Researcher: The target is an EF0163 family protein from Enterococcus faecalis, possibly a single domain: TDFSLSESDSKAFSEERTRDTVSETTETSVKEMKVNNKELLQSFGEAYANYSSINDRNEKLKKLMTAECIKKNGIDVKTAVQLSSEGNVETVYQSGDNKYAVILTCKQSGRTIRVLLLASVKDGKISEMTYNTIKQEY

The starting binder is a nanobody, numbered sequentially: QVQLVEYGGGSVQAGGYLRLSCVASGSIFSINEMGWYRQAPGKERELVASIDTDGFPLYADSVKGRFTISRDNAKNTVYLQMNSLKPEDTAVYYCAASKGLPGSADYWGQGTQVTVSS

Predicted structure:
């Protein structure tokens, strides 16, 4: 049938870009599709690697973290330090139930670093995280 | 439980120099970055400089070229060499340590006063 949100779709098209999707027939598959912790970790890694200032980074990261994780990592404090970063998420792995590893590369002040982020997810947000710099040898 | 103790504050004339040190003790194995913040009267605390375990430094623009941060991993000590001091460098300087993100702080020292007279 054409319950494909055609009525909501016309509302979505007029409102464009801001839409609630509600459908009882796809609730189970939408829940599975909506819960995509790899996308969360991809977004987290992108924000970690790409920013114009530490304050910019922190504001983006806070949107993806639990309140406890924000406080534990001390990113609810503003700073005047100007550091920018450009980088890429290389890979997101699921390493266990609600546990993930992200490998990323970023360039800061002429230095290229490779980072392994280890993270846990709770209720669609990063609940714990640690990082390690992956040393490159020449 | 990490303890940070600052040394080396004091009063100097503009154009002078001071060297601060900060010794870390306690559960220090998880510390990835140490650094210095400062707070002048009526202003917010600001990051001055930090250094990671590989010795890579970050500096606030206002101190680049004048201040140098370094660390001695064997002594769990970071240093801030402050040259060409200006009256606007007057502040309480705090040592800080971070377990997580670059440019963040989880532990703080008690602070040491630096006063620069014109």
């Amino acid at each position: 049938t054409d319950f494909s949100l055609s009525e909501s779709d016309s509302k979505a098209f007029s409102e464009e870009r801001t839409r609630d999707t509600v459908s009882e027939t796809t609730e189970t598959s939408v829940k599975e599709m909506k819960v995509n912790n790899k996308e969360l970790l991809q977004s987290f890694g992108e924000a970690y690697a790409n920013y114009s200032s530490i304050n910019d980074r922190n504001e983006k990261l806070k949107k993806l973290m639990t309140a406890e994780c924000i406080k534990k990592n001390g990113i609810d404090v503003k700073t005047a330090v100007q550091l920018s970063s450009e980088g890429n998420v290389e890979t997101v792995y699921q390493s266990g139930d609600n546990k993930y590893a992200v490998i990323l590369t970023c360039k800061q002040s002429g230095r290229t670093i490779r980072v392994l982020l280890l993270a846990s997810v709770k209720d669609g947000k990063i609940s714990e995280m640690t990082y390690n710099t992956i040393k490159q040898e020449y | 439980q990490v303890q940070l103790v600052e040394y080396g504050g004091g009063s100097v004339q503009a154009g002078g120099y001071l060297r601060l040190s900060c010794v870390a003790s306690g559960s220090i194995f998880s510390i990835n970055e140490m650094g210095w913040y400062r707070q002048a009267p009526g202003k917010e605390r600001e990051l001055v400089a930090s250094i990671d375990t590989d010795g890579f430094p970050l500096y606030a623009d206002s101190v680049k070229g004048r201040f140098t941060i370094s660390r001695d991993n064997a002594k769990n000590t970071v240093y801030l060499q402050m040259n060409s001091l200006k009256p606007e460098d007057t502040a309480v300087y705090y040592c800080a340590a971070s377990k997580g993100l670059p440019g963040s702080a989880d532990y703080w020292g008690q602070g040491t006063q630096v006063t620069v007279s014109s």

What does the site look like?

Modeller: It spans the target's helical residues Y48, I54, R57 and N73, strand residues R111 and Y131, and loop residues including I75, V81, L83 and K135. The binder's CDR2 faces R111, while CDR3 lies by Y48 and Y131. All structures and binding effects here are computed, with no experimental test.

Researcher: Round 1 is D to M at position 52 and G to D at 100. Binder D52 forms a salt bridge with target R111, and G100's backbone hydrogen-bonds to target Y131. Keep or toss?

Modeller: Toss; predicted binding worsens. The variant has no reliable placement. Methionine cannot pair with arginine's charge, and aspartate may crowd the backbone contact.

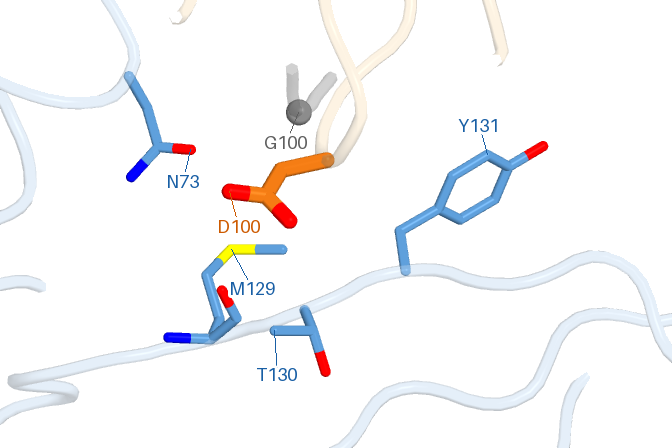
G to D at 100 near target M129 and Y131, with old side chains gray, new ones orange and target residues blue. Here and below, any dashes link polar atoms that lie close in one sampled model; only those that persist from model to model count as bonds in the text.

Researcher: Round 2 is N to L at 32, in CDR1, and G to R at 100. Both original residues contact target Y131. Gain, loss or no change?

Modeller: A predicted loss, with the binding geometry uncertain. Arginine may not fit where glycine approaches so closely, though leucine could also be responsible.

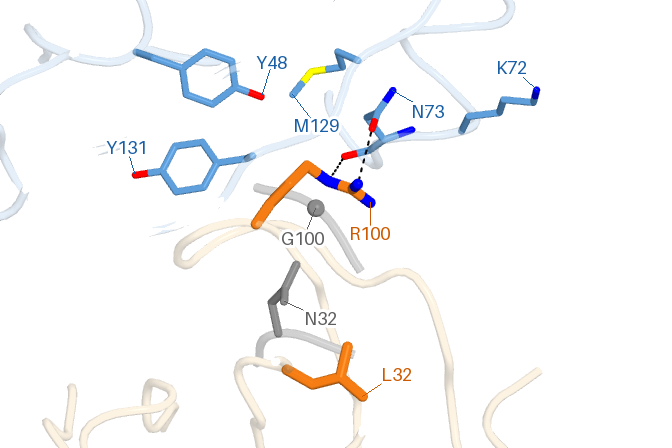
G to R at 100 and N to L at 32, with target Y48, M129 and Y131.

Researcher: Round 3 is D to Q at 54 and P to A at 102. D54 pairs with target R111 and K135; P102's backbone hydrogen-bonds to target R57. Does this gain affinity?

Modeller: No, expected affinity falls, and no dependable complex emerges. Glutamine gives up the negative charge, while alanine may loosen CDR3.

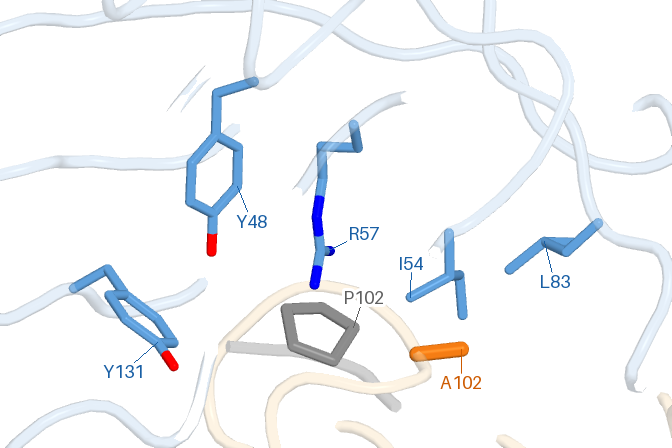
P to A at 102, with target I54, R57 and Y131.

Researcher: Round 4 is N to L at 32 and P to M at 102, residues touching target Y131 and R57 respectively. Assess the likely effect.

Modeller: It is likely to lose affinity, and the docking is unresolved. Leucine removes a polar group and methionine is long and flexible; either might matter.

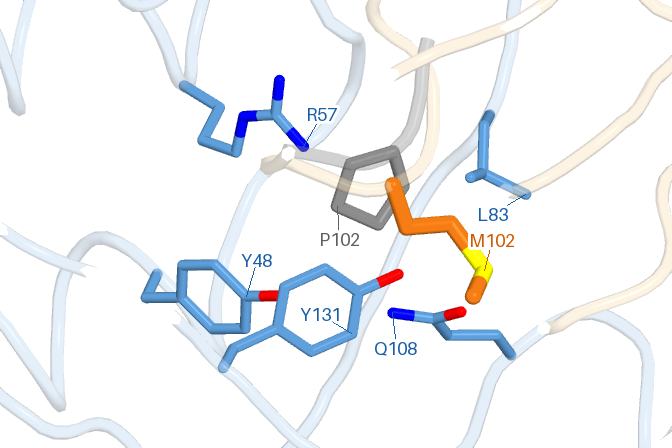
P to M at 102, with target Y48, R57 and L83.

Researcher: Round 5 is Y to R at 59 in CDR2 and G to D at 103 in CDR3. The originals only graze target V81 and I54 respectively. Positive, negative or null?

Modeller: Negative, in the prediction, with no trustworthy pose. Such light contacts explain little, although the loop may need glycine's flexibility.

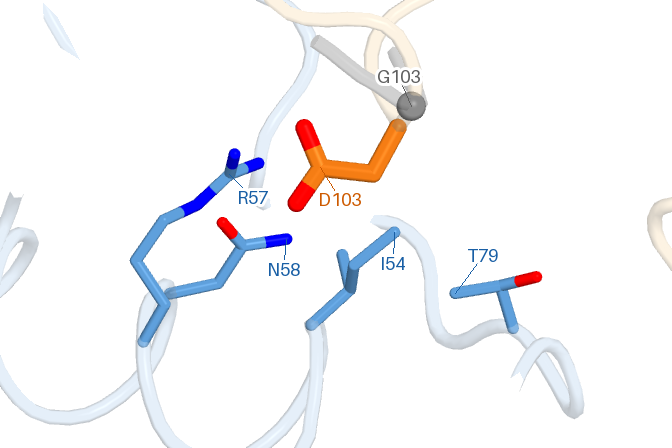
G to D at 103, laid onto the earlier design's pose, with target I54, R57 and N58.

Researcher: Round 6 is F to H at 56 and L to E at 101. F56 rests against target S109 and R111, and L101 against target Y48, L61, I75 and M129. What does that do to affinity?

Modeller: It reduces predicted affinity and leaves the placement unclear. Burying glutamate among hydrophobic residues is probably costly, and histidine offers less packing surface.

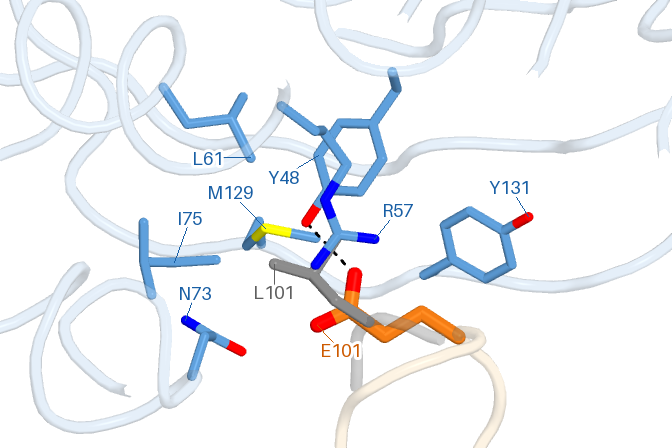
L to E at 101, with target Y48, L61, I75 and M129.

Researcher: Round 7 is S to Y at 104 and A to L at 105. S104 hydrogen-bonds to the backbone of target N73, and A105 brushes target G74. Keep or toss?

Modeller: Toss; modelled binding worsens, without a convincing complex. Two larger side chains may hold CDR3 away from the target backbone.

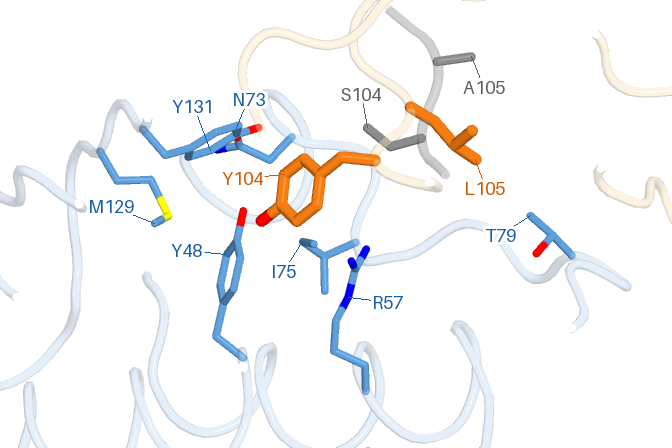
S to Y at 104 and A to L at 105, with target N73 and I75.

Researcher: Round 8 is N to M at 32, against target Y131, and L to V at 101, in the hydrophobic patch around target Y48. Gain, loss or no change?

Modeller: A computed loss, and the orientation is uncertain. Valine branches next to the backbone, which might strain the loop, but methionine's effect is inseparable.

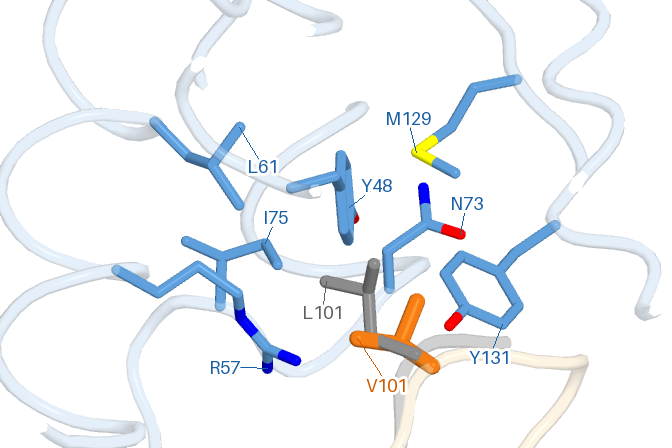
L to V at 101, with target Y48, L61, I75 and M129.

Researcher: Round 9 is D to H at 54, which pairs with target R111 and K135, and G to P at 100, whose backbone bonds to target Y131. Does affinity improve?

Modeller: No, it is predicted to drop, with no credible docking. Histidine lacks the negative charge, and proline restricts the backbone and removes its amide hydrogen.

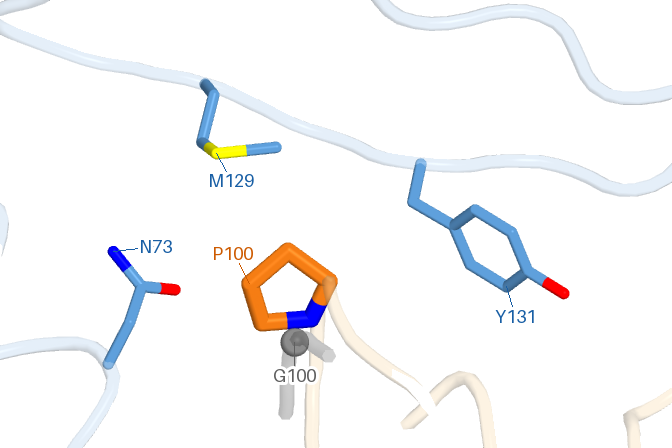
G to P at 100, with target N73, M129 and Y131.

Researcher: Round 10 is S to T at 104 and D to N at 106. S104 bonds to target N73's backbone, while CDR3's D106 skims target K72 and N73. Is a gain or a loss likelier?

Modeller: A gain is likelier, and this becomes the parent sequence. T104 packs against target I75 in place of that hydrogen bond, and N106 remains in light contact. Threonine's extra methyl plausibly suits the isoleucine, though either edit could contribute.

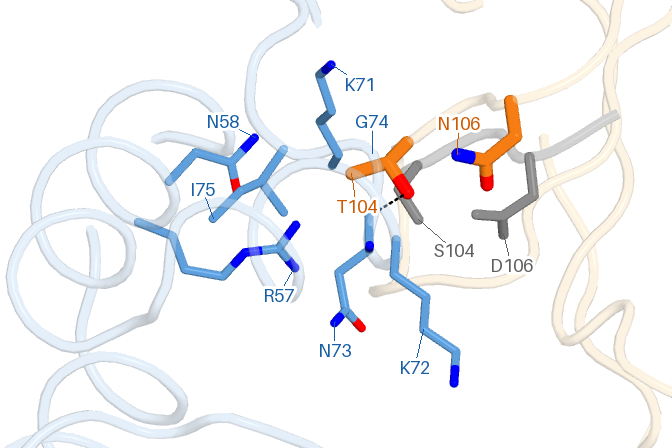
S to T at 104 and D to N at 106, with target K72, N73 and I75.

Researcher: Round 11 is N to R at 32, now only grazing target Y131, and T to L at 104, against target I75. Positive, negative or null?

Modeller: Negative for predicted affinity, with no settled pose. Leucine may be too bulky here, or arginine may be disruptive.

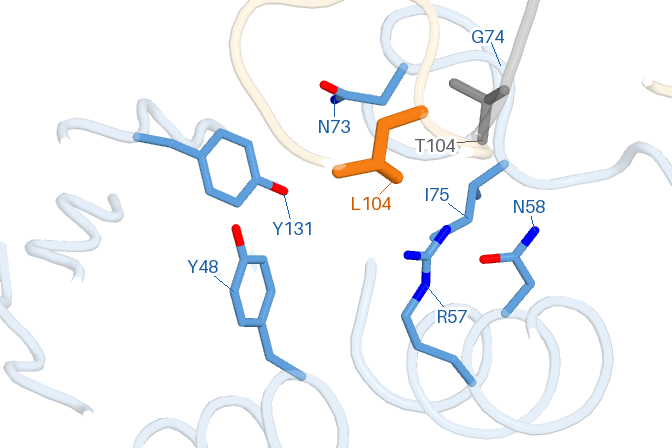
T to L at 104, with target N73, G74 and I75.

Researcher: Round 12 is L to N at 58 and L to A at 101. In the parent sequence, L58 contacts target L83 and L101 contacts target Y48. What happens to affinity?

Modeller: Predicted affinity stays about level, so neither edit is carried forward. Binder N58 brushes target V81 and L83, while A101 meets both Y48 and Y131. Binder N32 gains a hydrogen bond to Y131's backbone, but T104 loses its packing against I75. These changes may cancel. Position 101 appears not to need a large side chain.

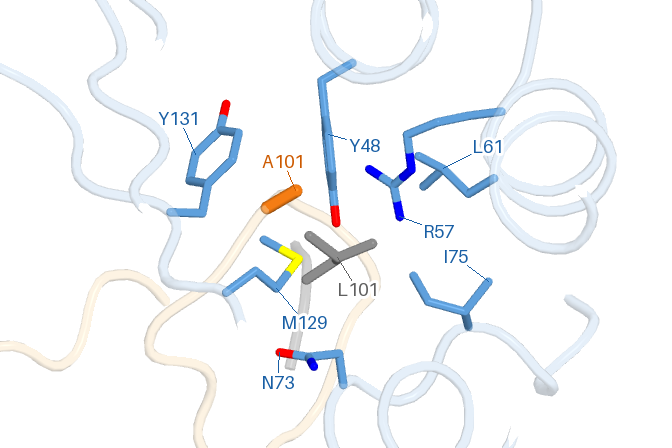
L to A at 101, with target Y48, I75 and Y131.

Researcher: Round 13 is L to A at 101 and P to V at 102. L101 lies against target Y48, and P102's backbone bonds to target R57. Keep or toss?

Modeller: Keep; predicted binding improves greatly, and both edits enter the parent sequence. A101 touches target Y48 and Y131. V102 retains the R57 bond and adds packing against target I54, a good match for its compact hydrophobic side chain. The contrast with round 12 hints at valine, but that round also changed position 58, so the credit stays with the pair.

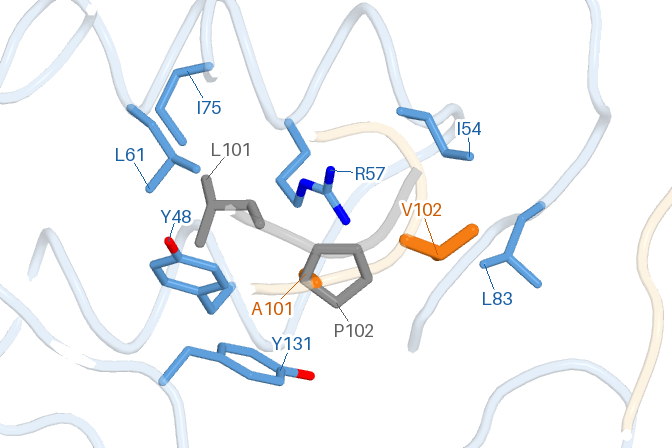
L to A at 101 and P to V at 102, with target Y48, I54, R57 and Y131.

Researcher: Round 14 is T to L at 104 and N to D at 106. T104 sits against target I75, and N106 now hydrogen-bonds to target K72's backbone. Gain, loss or no change?

Modeller: A large predicted loss, with no reliable arrangement. Aspartate cannot donate a hydrogen bond to a backbone carbonyl as asparagine can. Leucine at 104 also featured in round 11's decline, so crowding is plausible too.

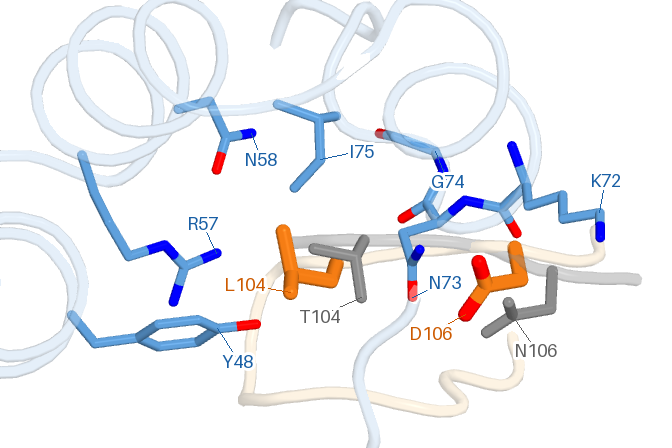
T to L at 104 and N to D at 106, with target K72, N73 and I75.

Researcher: Round 15 is F to Y at 56 and L to N at 58. F56 lies on target R111, and L58 on target V81 and L83. Does this gain affinity?

Modeller: Yes, modelled affinity improves, making this the parent sequence. Y56 stays against R111, and binder N58 keeps the V81 contact. Framework residue E46 newly meets target K78, T79 and A80. A smaller residue at 58 may let the framework settle closer, while tyrosine preserves a ring against arginine. Neither edit is tested alone.

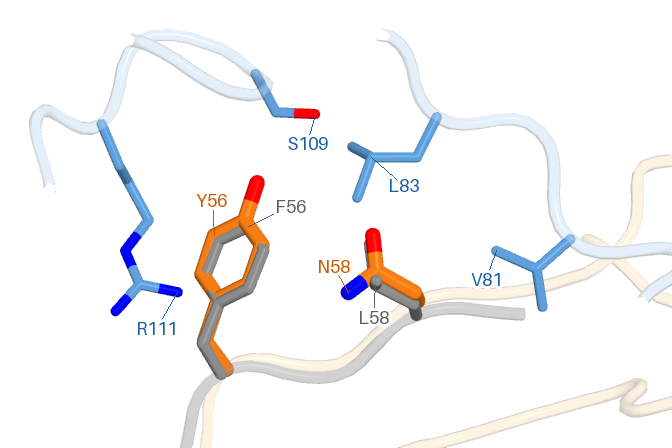
L to N at 58 and F to Y at 56, with target V81, L83 and R111.

Researcher: Round 16 is D to I at 54 and Y to S at 56. D54 now forms its salt bridge with target K135, and Y56 covers target R111. Assess the likely effect.

Modeller: It is likely to lose a great deal of affinity. I54 of the binder packs against R111, S56 hydrogen-bonds to it, and V102 reaches target L83. However, the K135 salt bridge and E46's contacts disappear. The new contacts apparently cannot replace the charge pair and aromatic ring.

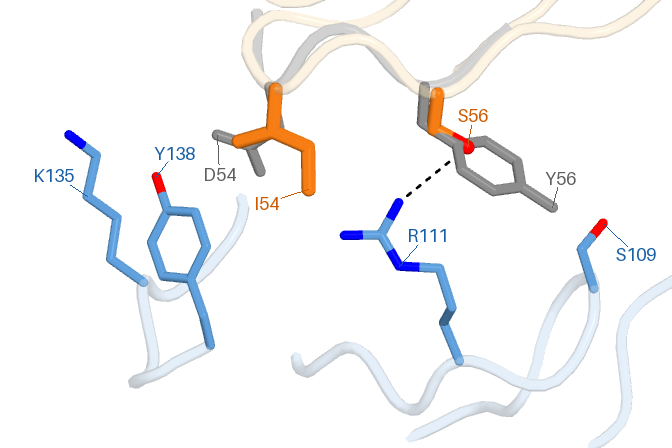
D to I at 54 and Y to S at 56, with target R111 and K135.

Researcher: Round 17 is Y to N at 56 and G to W at 103. Y56 contacts target R111, and G103's backbone now hydrogen-bonds to target N58. Positive, negative or null?

Modeller: Strongly negative in the prediction, and the placement is unreliable. Asparagine removes the ring, and tryptophan probably crowds a close backbone approach.

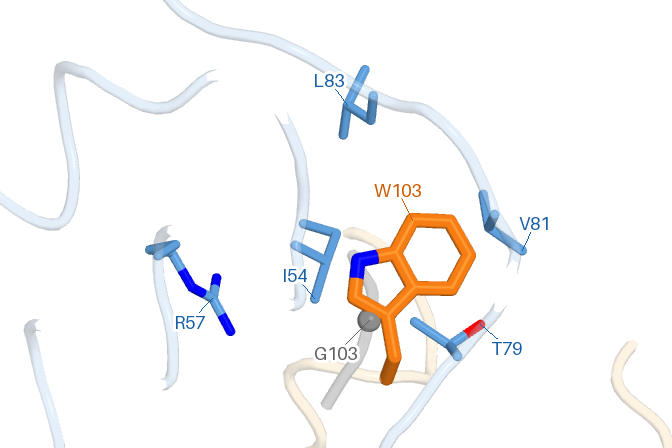
G to W at 103, with target I54, R57 and T79.

Researcher: Which design comes out best overall?

Modeller: The round 15 design, predicted to bind far better than the start, with a confidently modelled interface. It carries Y56, N58, A101, V102, T104 and N106: QVQLVEYGGGSVQAGGYLRLSCVASGSIFSINEMGWYRQAPGKERELVASIDTDGYPNYADSVKGRFTISRDNAKNTVYLQMNSLKPEDTAVYYCAASKGAVGTANYWGQGTQVTVSS

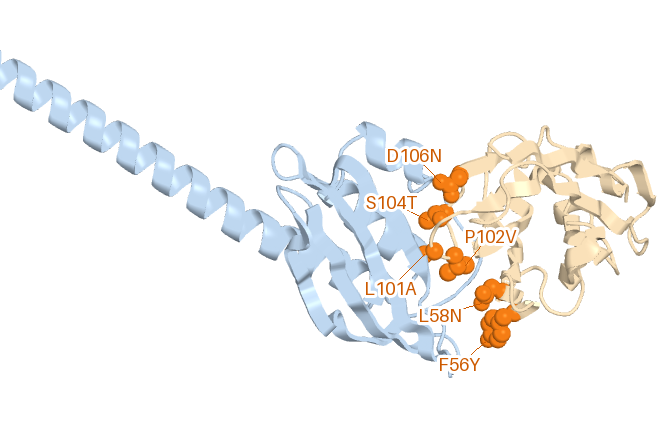
The whole final complex, with the target pale blue, the binder pale orange and side chains that differ from the start as orange spheres.

Researcher: What does this target want from a binder?

Modeller: The predictions favor a CDR3 of small, closely fitting residues. Binder A101 meets target Y48 and Y131, V102 meets I54, and T104 meets I75. The backbones of binder residues 102, 103 and 105 hydrogen-bond to target R57, N58 and G74 respectively, and N106 bonds to target K72's backbone.

In CDR2, they favor acidic D52 and D54 opposite target R111 and K135, an aromatic ring at 56 against R111, and asparagine at 58 beside target V81. Framework residues Y37, E46, L47, A60 and W108 hold the target loop from V77 to V81, with L47 making backbone hydrogen bonds.

They disfavor removing those acidic charges or that ring, replacing glycine at 100 or 103, putting a charge at 101, and adding bulk beyond threonine at 104. Because every edit comes paired with another, these preferences are inferences about individual positions.